Let us begin on the surface the binder covered: a largely hydrophobic patch of helices and strands, edged by polar side chains and loops. It belongs to our target, an integrase catalytic domain-containing protein from Lactobacillaceae.

Here is the target: MGDFELDTVVGPRGHSKAVLLTLIDRKSRFLWAYRLKDRTTATVNEALTKFLTTFNGPVHSFTVDRGTEFSGLVSLESQYGIKTYYCHAYTPAERGSNERFNRNLRYFYPKGTRFEHISAQDLTTTLLQINQRPLKILDWQTPYQVMLTNLSKNSD

And here is the starting design, a helical minibinder of 78 residues: DEIFRKLFKIFVKFVREFFKNENDHGDKEIRRKIREAFKLFMELMVAGDDEDDRKEARKLVRKMIKTRRELEELLRRR

Backbone model:
Amino acid sequence: MGDFELDTVVGPRGHSKAVLLTLIDRKSRFLWAYRLKDRTTATVNEALTKFLTTFNGPVHSFTVDRGTEFSGLVSLESQYGIKTYYCHAYTPAERGSNERFNRNLRYFYPKGTRFEHISAQDLTTTLLQINQRPLKILDWQTPYQVMLTNLSKNSD
Amino acid sequence: DEIFRKLFKIFVKFVREFFKNENDHGDKEIRRKIREAFKLFMELMVAGDDEDDRKEARKLVRKMIKTRRELEELLRRR
């Protein structure tokens, strides 16, 4: 626990700047997300700083693609001691949890969705539904169940 | 932010105490309250910084404090 894959889910090109920043814990498959006004480096770093200052579980690493929105992670590495890993072109050994969960998010927020108007309550409700879905890779446990179990075993 | 961090830390502590007793994993009332507390924490984490979101965040903090007290009471009855 503590190794997150990051990604952004975009709205309609040319019509909306708002995006979702997603964080998926690689072990539990638990999904966190923030609604961002845009996909700039500054906005992404602000959201990650909020995550790092409010999430009281372990955070060891971020794994990202080479998107420019993640180019500012170097400052978070030095300030919070987080390791950043950059994915190369898609390979079998780098099967990302993000691909599966991006499809789950798109069920609730189809392509063309404008994220400016999605409330925090709507987003939280969607995340809880996704995080309570049993997954085969978790032996049909939910990401929520595995996250709680991991929190119960990890002492600081 | 400091308040949110403290509330999450308290929540994690109660989850750890609950899972220490395997026989208590079947307690429906405690599991429901843990789920409610986690939902409130998630809402607080995803809340924005504008004025309407800050007003809503204050409501959520009050609800979280109440939920913490209810969890403390349920755990004390054991």
């Amino acid at each position: 626990m503590g190794d997150f894959e990051l990604d952004t889910v975009v709205g309609p090109r040319g019509h909306s700047k708002a995006v979702l920043l997603t964080l998926i814990d690689r072990k539990s498959r638990f999904l966190w997300a923030y609604r961002l006004k845009d996909r700039t480096t500054a906005t992404v770093n602000e959201a990650l700083t909020k995550f790092l200052t409010t999430f009281n579980g372990p955070v060891h690493s971020f794994t990202v693609d080479r998107g420019t929105e993640f180019s500012g992670l170097v400052s978070l590495e030095s300030q919070y001691g987080i390791k950043t890993y950059y994915c190369h072109a898609y390979t079998p050994a780098e099967r990302g949890s993000n691909e599966r969960f991006n499809r789950n998010l798109r069920y609730f927020y189809p392509k063309g969705t404008r994220f400016e108007h999605i409330s925090a309550q709507d987003l939280t409700t969607t995340l809880l539904q996704i995080n309570q879905r049993p997954l085969k890779i978790l032996d049909w446990q939910t990401p929520y169940q595995v996250m709680l179990t991991n929190l119960s075993k990890n002492s600081d | 932010d400091e308040i949110f961090r403290k509330l999450f830390k308290i929540f994690v502590k109660f989850v750890r105490e609950f899972f220490k007793n395997e026989n208590d994993h079947g307690d429906k009332e405690i599991r429901r309250k843990i789920r409610e507390a986690f939902k409130l924490f998630m809402e607080l984490m995803v809340a924005g910084d504008d004025e309407d979101d800050r007003k809503e965040a204050r409501k959520l903090v009050r609800k979280m404090i109440k939920t913490r007290r209810e969890l403390e009471e349920l755990l004390r009855r054991r």

Nothing here was measured; every structure and binding effect is a computational prediction. Each step made one or two replacements in the best binder so far, which I will call the incumbent.

## Step 1: R5I and R35Q

By the prediction, R5I with R35Q appeared neutral, and the starting design stayed. Binder position 5 only grazed the target either way. Q35 kept arginine's contact with target Y144 and added a backbone hydrogen bond. Elsewhere, binder V12 left target L151 and binder R16 lost its salt bridge to target D156, so gains and losses may have cancelled.

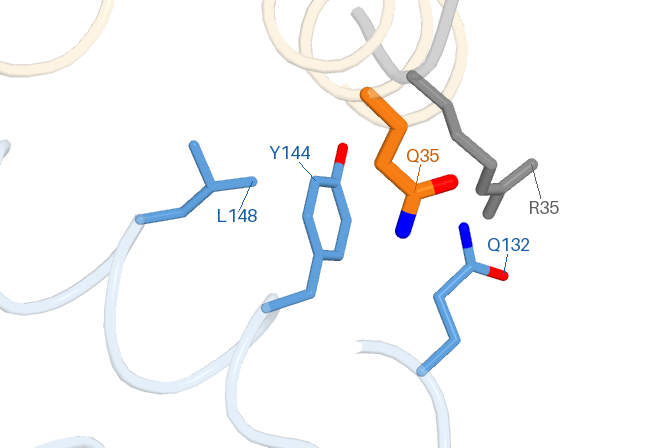
R35Q near target Q132, Y144 and L148, with the old side chain gray, the new one orange and target residues blue. Dashes in these pictures mark polar contacts in a single prediction; some don't hold up in repeat predictions, and the text doesn't count them.

## Step 2: R5K and K13R

Once R5K and K13R were introduced, the modelled interaction persisted much as before, and neither was kept. Both preserved a positive charge. Binder K5 brushed target T53 and T54, while position 13 made no lasting contact, so there was probably little to disturb.

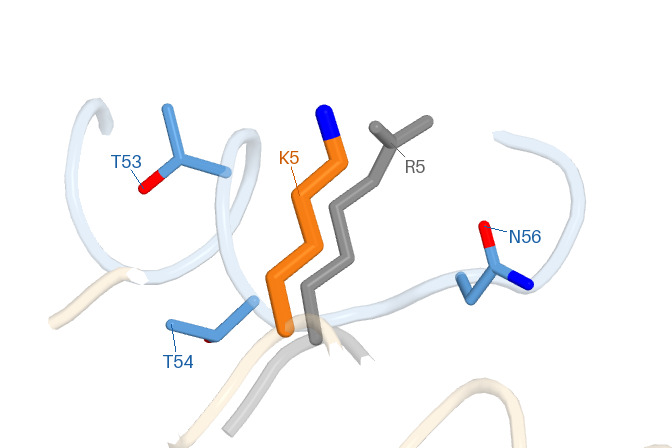
R5K beside target T53, T54 and N56.

## Step 3: F4I and F38Y

Engineered into the incumbent, F4I and F38Y left predicted binding about level and were set aside. Binder I4 rested on target T54, as phenylalanine had. Y38 still met target F30 and Y144, reached L128 and M147, and hydrogen-bonded to N131, while binder M42 lost target L128. Notice that the added contacts brought the pair no advantage.

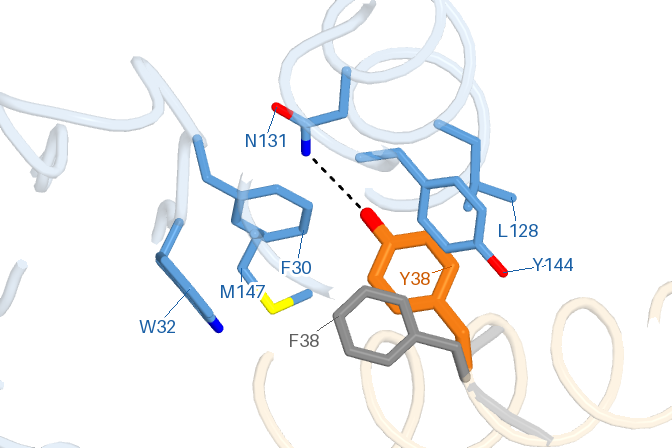
F38Y among target F30, W32, L128, N131, Y144 and M147.

## Step 4: F41G and D53G

As for F41G with D53G, predicted binding went down, and the incumbent stood. Binder F41 had leaned on target W32, whereas D53, in the third helix, had no regular partner. The variant could not be placed reliably. Glycine removes the side chain and tends to destabilize helices, so either replacement could have contributed.

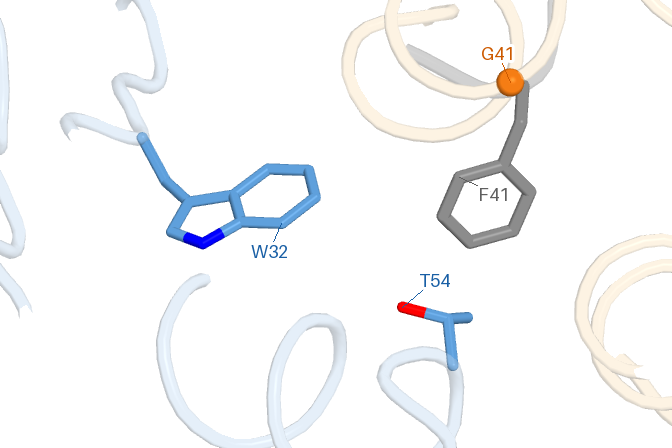
F41G near target W32 and T54.

## Step 5: R16K and F38V

In the calculation, R16K with F38V appeared to boost binding, and both entered the incumbent. On the binder's first helix, K16 kept target S152 but gave up S155 and the D156 salt bridge. On the second, V38 kept target Y144 and released F30. Binder V15 gained target S152, and binder F41 left target W32. Smaller side chains may have let the helices settle differently, but the contacts do not readily explain the gain.

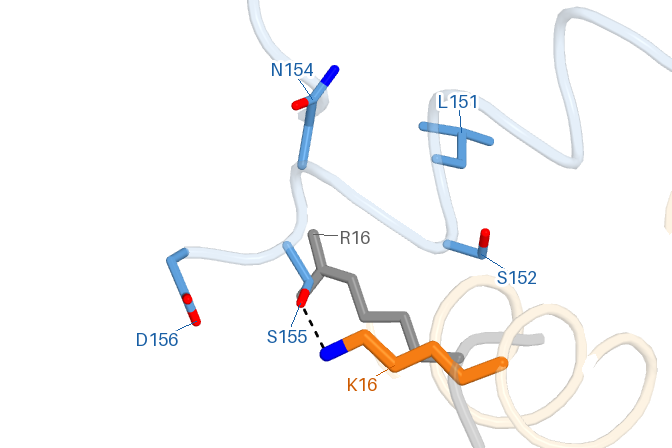
R16K beside target L151, S152, N154, S155 and D156.

## Step 6: R35F and A47L

Once R35F and A47L were introduced, the predicted interaction strengthened, and both were carried forward. Binder R35 had lain against target Y144; phenylalanine kept that contact, added a backbone hydrogen bond to it, and reached target L128 and Q132. In a binder loop, position 47 traded a backbone hydrogen bond to target K50 for contact with A120. Both plausibly buried more nonpolar surface, and we cannot divide the credit.

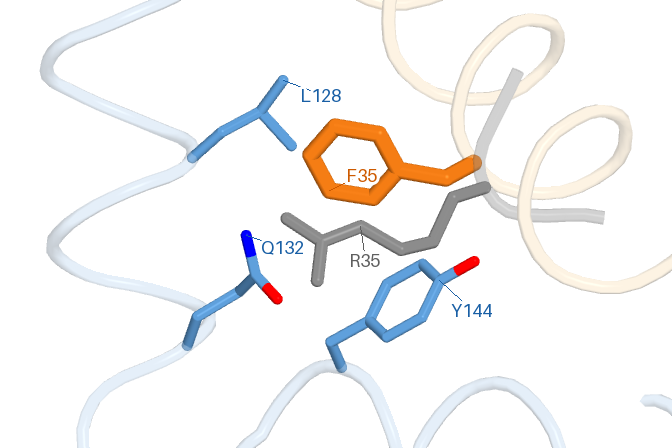
R35F with target L128, Q132 and Y144.

## Step 7: K16R and M42R

Built into the incumbent, K16R and M42R greatly loosened predicted binding and were discarded. No dependable arrangement of the complex emerged. Binder K16 had by now engaged target S152, N154 and D156, and M42 had nestled among target F30, W32, L127 and L128. Since the starting design had accommodated R16, the likelier culprit was a charge forced into that hydrophobic cluster, though this was not tested separately.

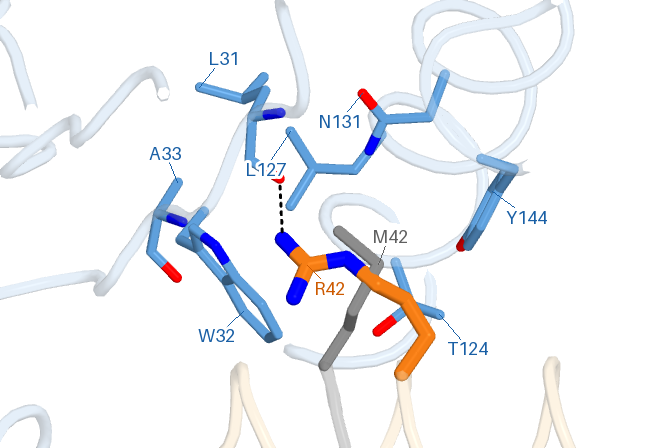
M42R amid target L31, W32, A33, T124, L127, N131 and Y144.

## Step 8: D24L

Now D24L: computed binding went up sharply, giving a new incumbent. Neither aspartate nor leucine in this binder loop held a contact with the target. The change appeared at binder V46, which gained target A33 and a backbone hydrogen bond to target R35. Perhaps the loop altered how the helices were presented, but that is inference.

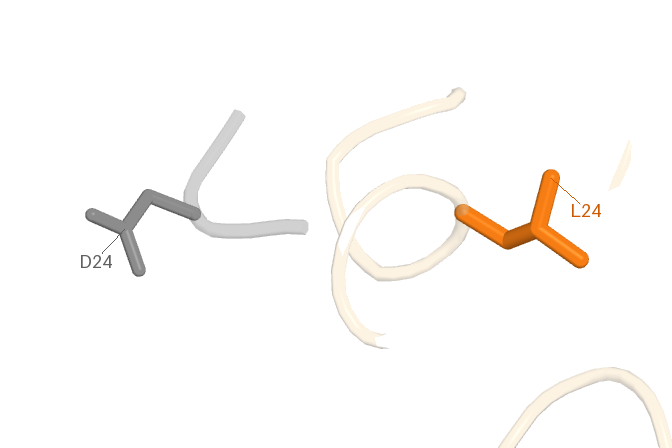
D24L, with the old binder laid onto the new pose and no target residue near enough to draw.

## Step 9: V12L and F41Y

By the prediction, V12L with F41Y appeared to compromise binding, and the pair was dropped. Binder L12 settled against target L151, which valine had only skimmed. Y41 hydrogen-bonded to target N56 and the backbone of T54, where F41 had lacked a stable contact. However, among other shifts, binder F8 lost target W32 and F55. The new polar bonds may have come at the expense of aromatic packing.

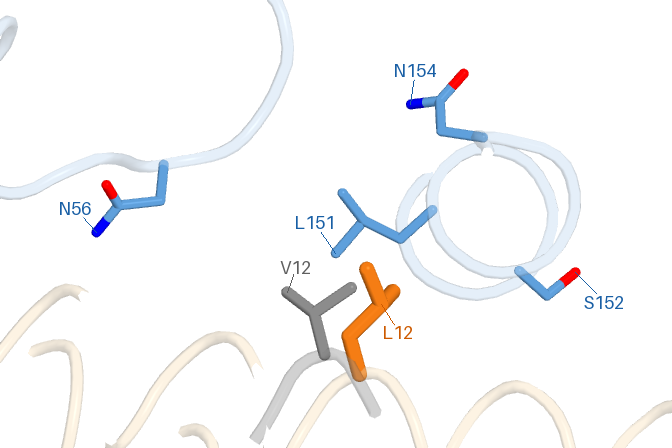
V12L near target N56, L151, S152 and N154.

## Step 10: D1Y

Once D1Y was introduced, the modelled interaction weakened greatly, so aspartate stayed. Either residue at the binder's amino terminus touched target K50 and T54, but tyrosine offered no negative charge to complement the lysine. Binder V46 also lost target A33, and binder D49 approached the like-charged target E46. Poorer electrostatics may therefore have contributed.

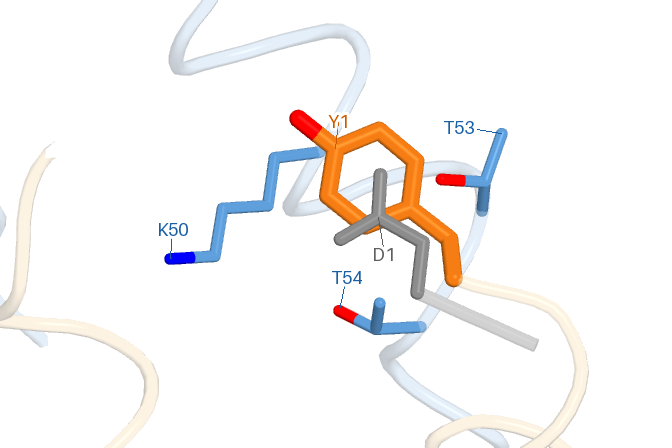
D1Y beside target K50, T53 and T54.

## Step 11: V12L

Engineered into the incumbent alone, V12L preserved predicted binding and was not adopted. Leucine turned glancing contacts with target N56 and L151 into firmer ones, without evident benefit. This suggests that the loss in step 9 came from F41Y, alone or in combination with the leucine.

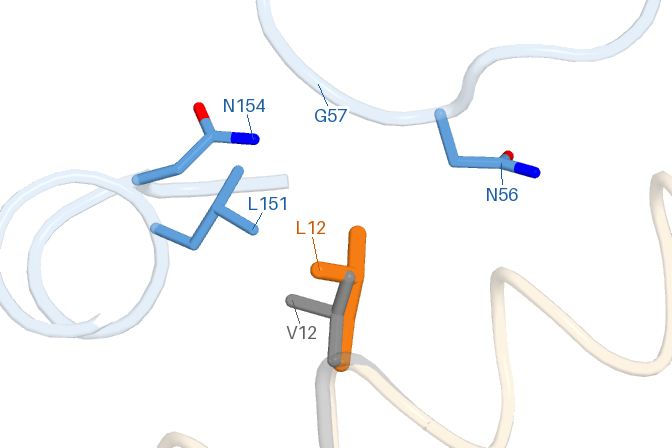
V12L with target N56, G57, L151 and N154.

## Step 12: V15K

Turning to V15K, expected binding fell steeply, and valine remained. Binder V15 had sat against target L148 and S152; lysine retained only L148. Along the same helix, binder F8 lost target W32, and binder K16 lost its hydrogen bond to the backbone of target N154. A long, charged side chain probably fitted this close approach poorly.

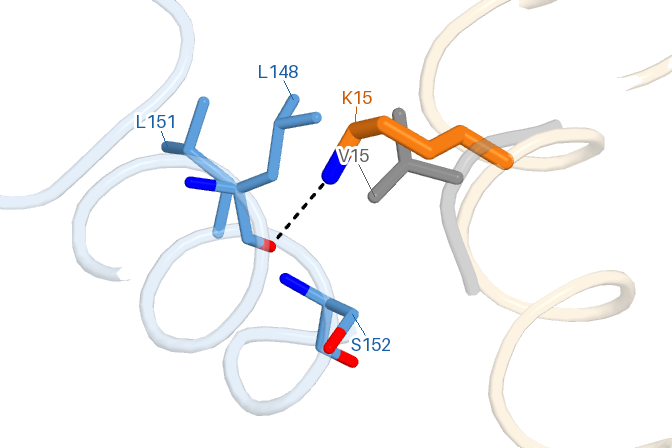
V15K facing target L148, L151 and S152.

## Step 13: D1E and K39R

In the calculation, D1E with K39R appeared to impair binding, and neither was retained. Binder R39 kept target L128 and added hydrogen bonds to T125 and the backbone of Q121. Binder E1, however, lost target K50 and only grazed T54, while binder V46 lost target A33 and R35. Aspartate's short reach may matter as well as its charge, although either replacement could have been responsible.

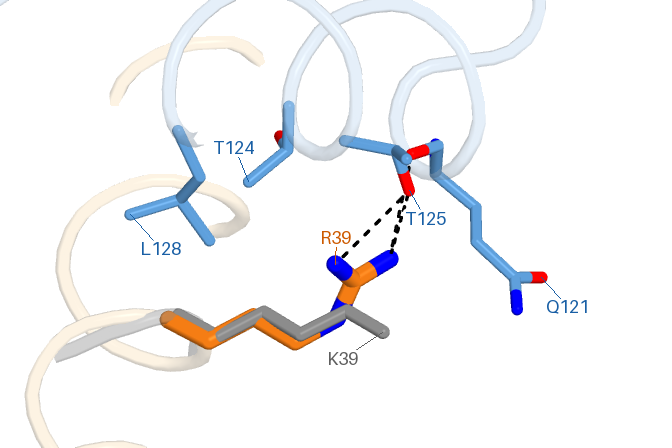
K39R alongside target Q121, T124, T125 and L128.

## Step 14: K16E

Once K16E was introduced, the predicted interaction became far weaker, and lysine stayed. Glutamate still touched target S152 but lost N154, including the hydrogen bond to its backbone. Unlike lysine, glutamate cannot donate to a backbone carbonyl, and its charge may have been unwelcome near target D156.

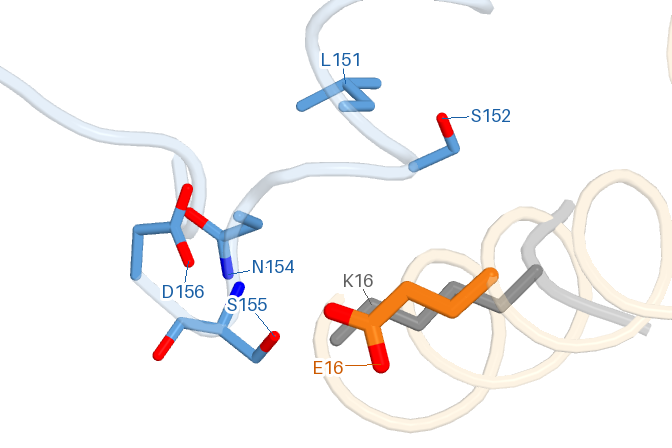
K16E near target L151, S152, N154, S155 and D156.

## Step 15: R5K

Placed in the incumbent, R5K maintained computed binding and was not carried forward. Both side chains lay against target T54. As in the first two steps, this binder position seemed tolerant.

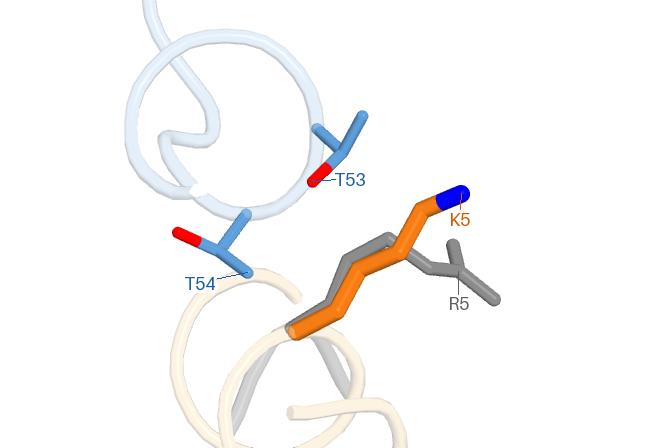
R5K next to target T53 and T54.

## Step 16: F19W

With F19W, predicted binding went down markedly, and the incumbent held. Binder F19 had covered target L148, T149 and S152. Tryptophan lost L148, the one hydrophobic partner among them, and binder R5, F8 and K9 also shed contacts. The larger ring may have displaced the first helix.

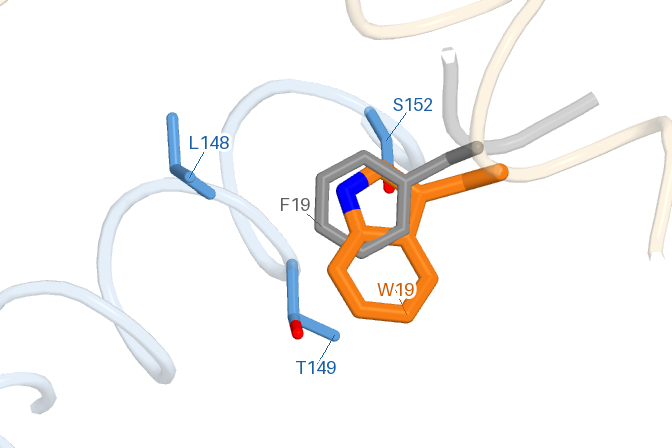
F19W against target L148, T149 and S152.

## Step 17: V15M

By the prediction, V15M appeared to compromise binding severely, and it was rejected. Like lysine, methionine kept target L148 but lost S152. Again binder F8 left target W32, and binder K16 lost its hydrogen bond to target N154. Because methionine is uncharged, excess length is the simpler explanation for both results.

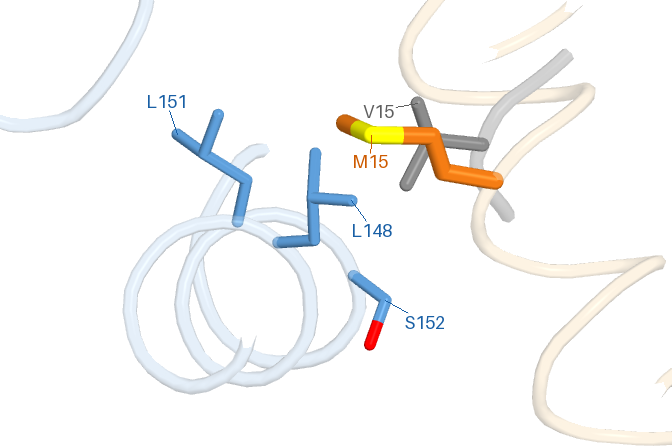
V15M facing target L148, L151 and S152.

## What this target wants

The best design overall came from step 8. It carried R16K, D24L, R35F, F38V and A47L, and was predicted to bind far better than the start.

Here is its sequence: DEIFRKLFKIFVKFVKEFFKNENLHGDKEIRRKIFEAVKLFMELMVLGDDEDDRKEARKLVRKMIKTRRELEELLRRR

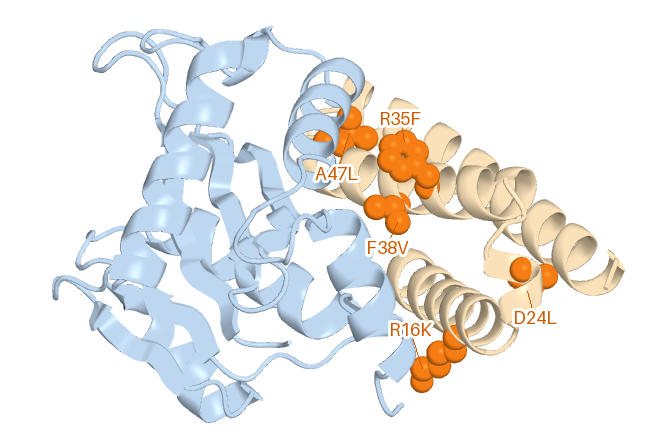
The whole final complex, with the target pale blue, the binder pale orange and side chains that differ from the start as orange spheres.

The predictions favored two binder helices presenting closely fitted hydrophobic faces. On the first, aromatic F8 met target W32 and F55, while compact V15 and the ring of F19 covered target L148. On the second, F35 and V38 met target Y144, M42 and M45 lay against target W32, and V46 reached the target's strand at A33 and R35. Around this core, the predictions favored aspartate at binder position 1, lysine at 16, and leucine at loop position 24, despite its lack of direct contact. Positions 5 and 12 allowed some latitude.

The predictions argued against long side chains at binder position 15, a bigger ring at 19, an acid at 16 and tyrosine at 1. Less certainly, since they came in pairs, they argued against glycine or tyrosine at 41 and arginine at 42. On this surface, they favored protecting the hydrophobic fit over adding hydrogen bonds at its expense.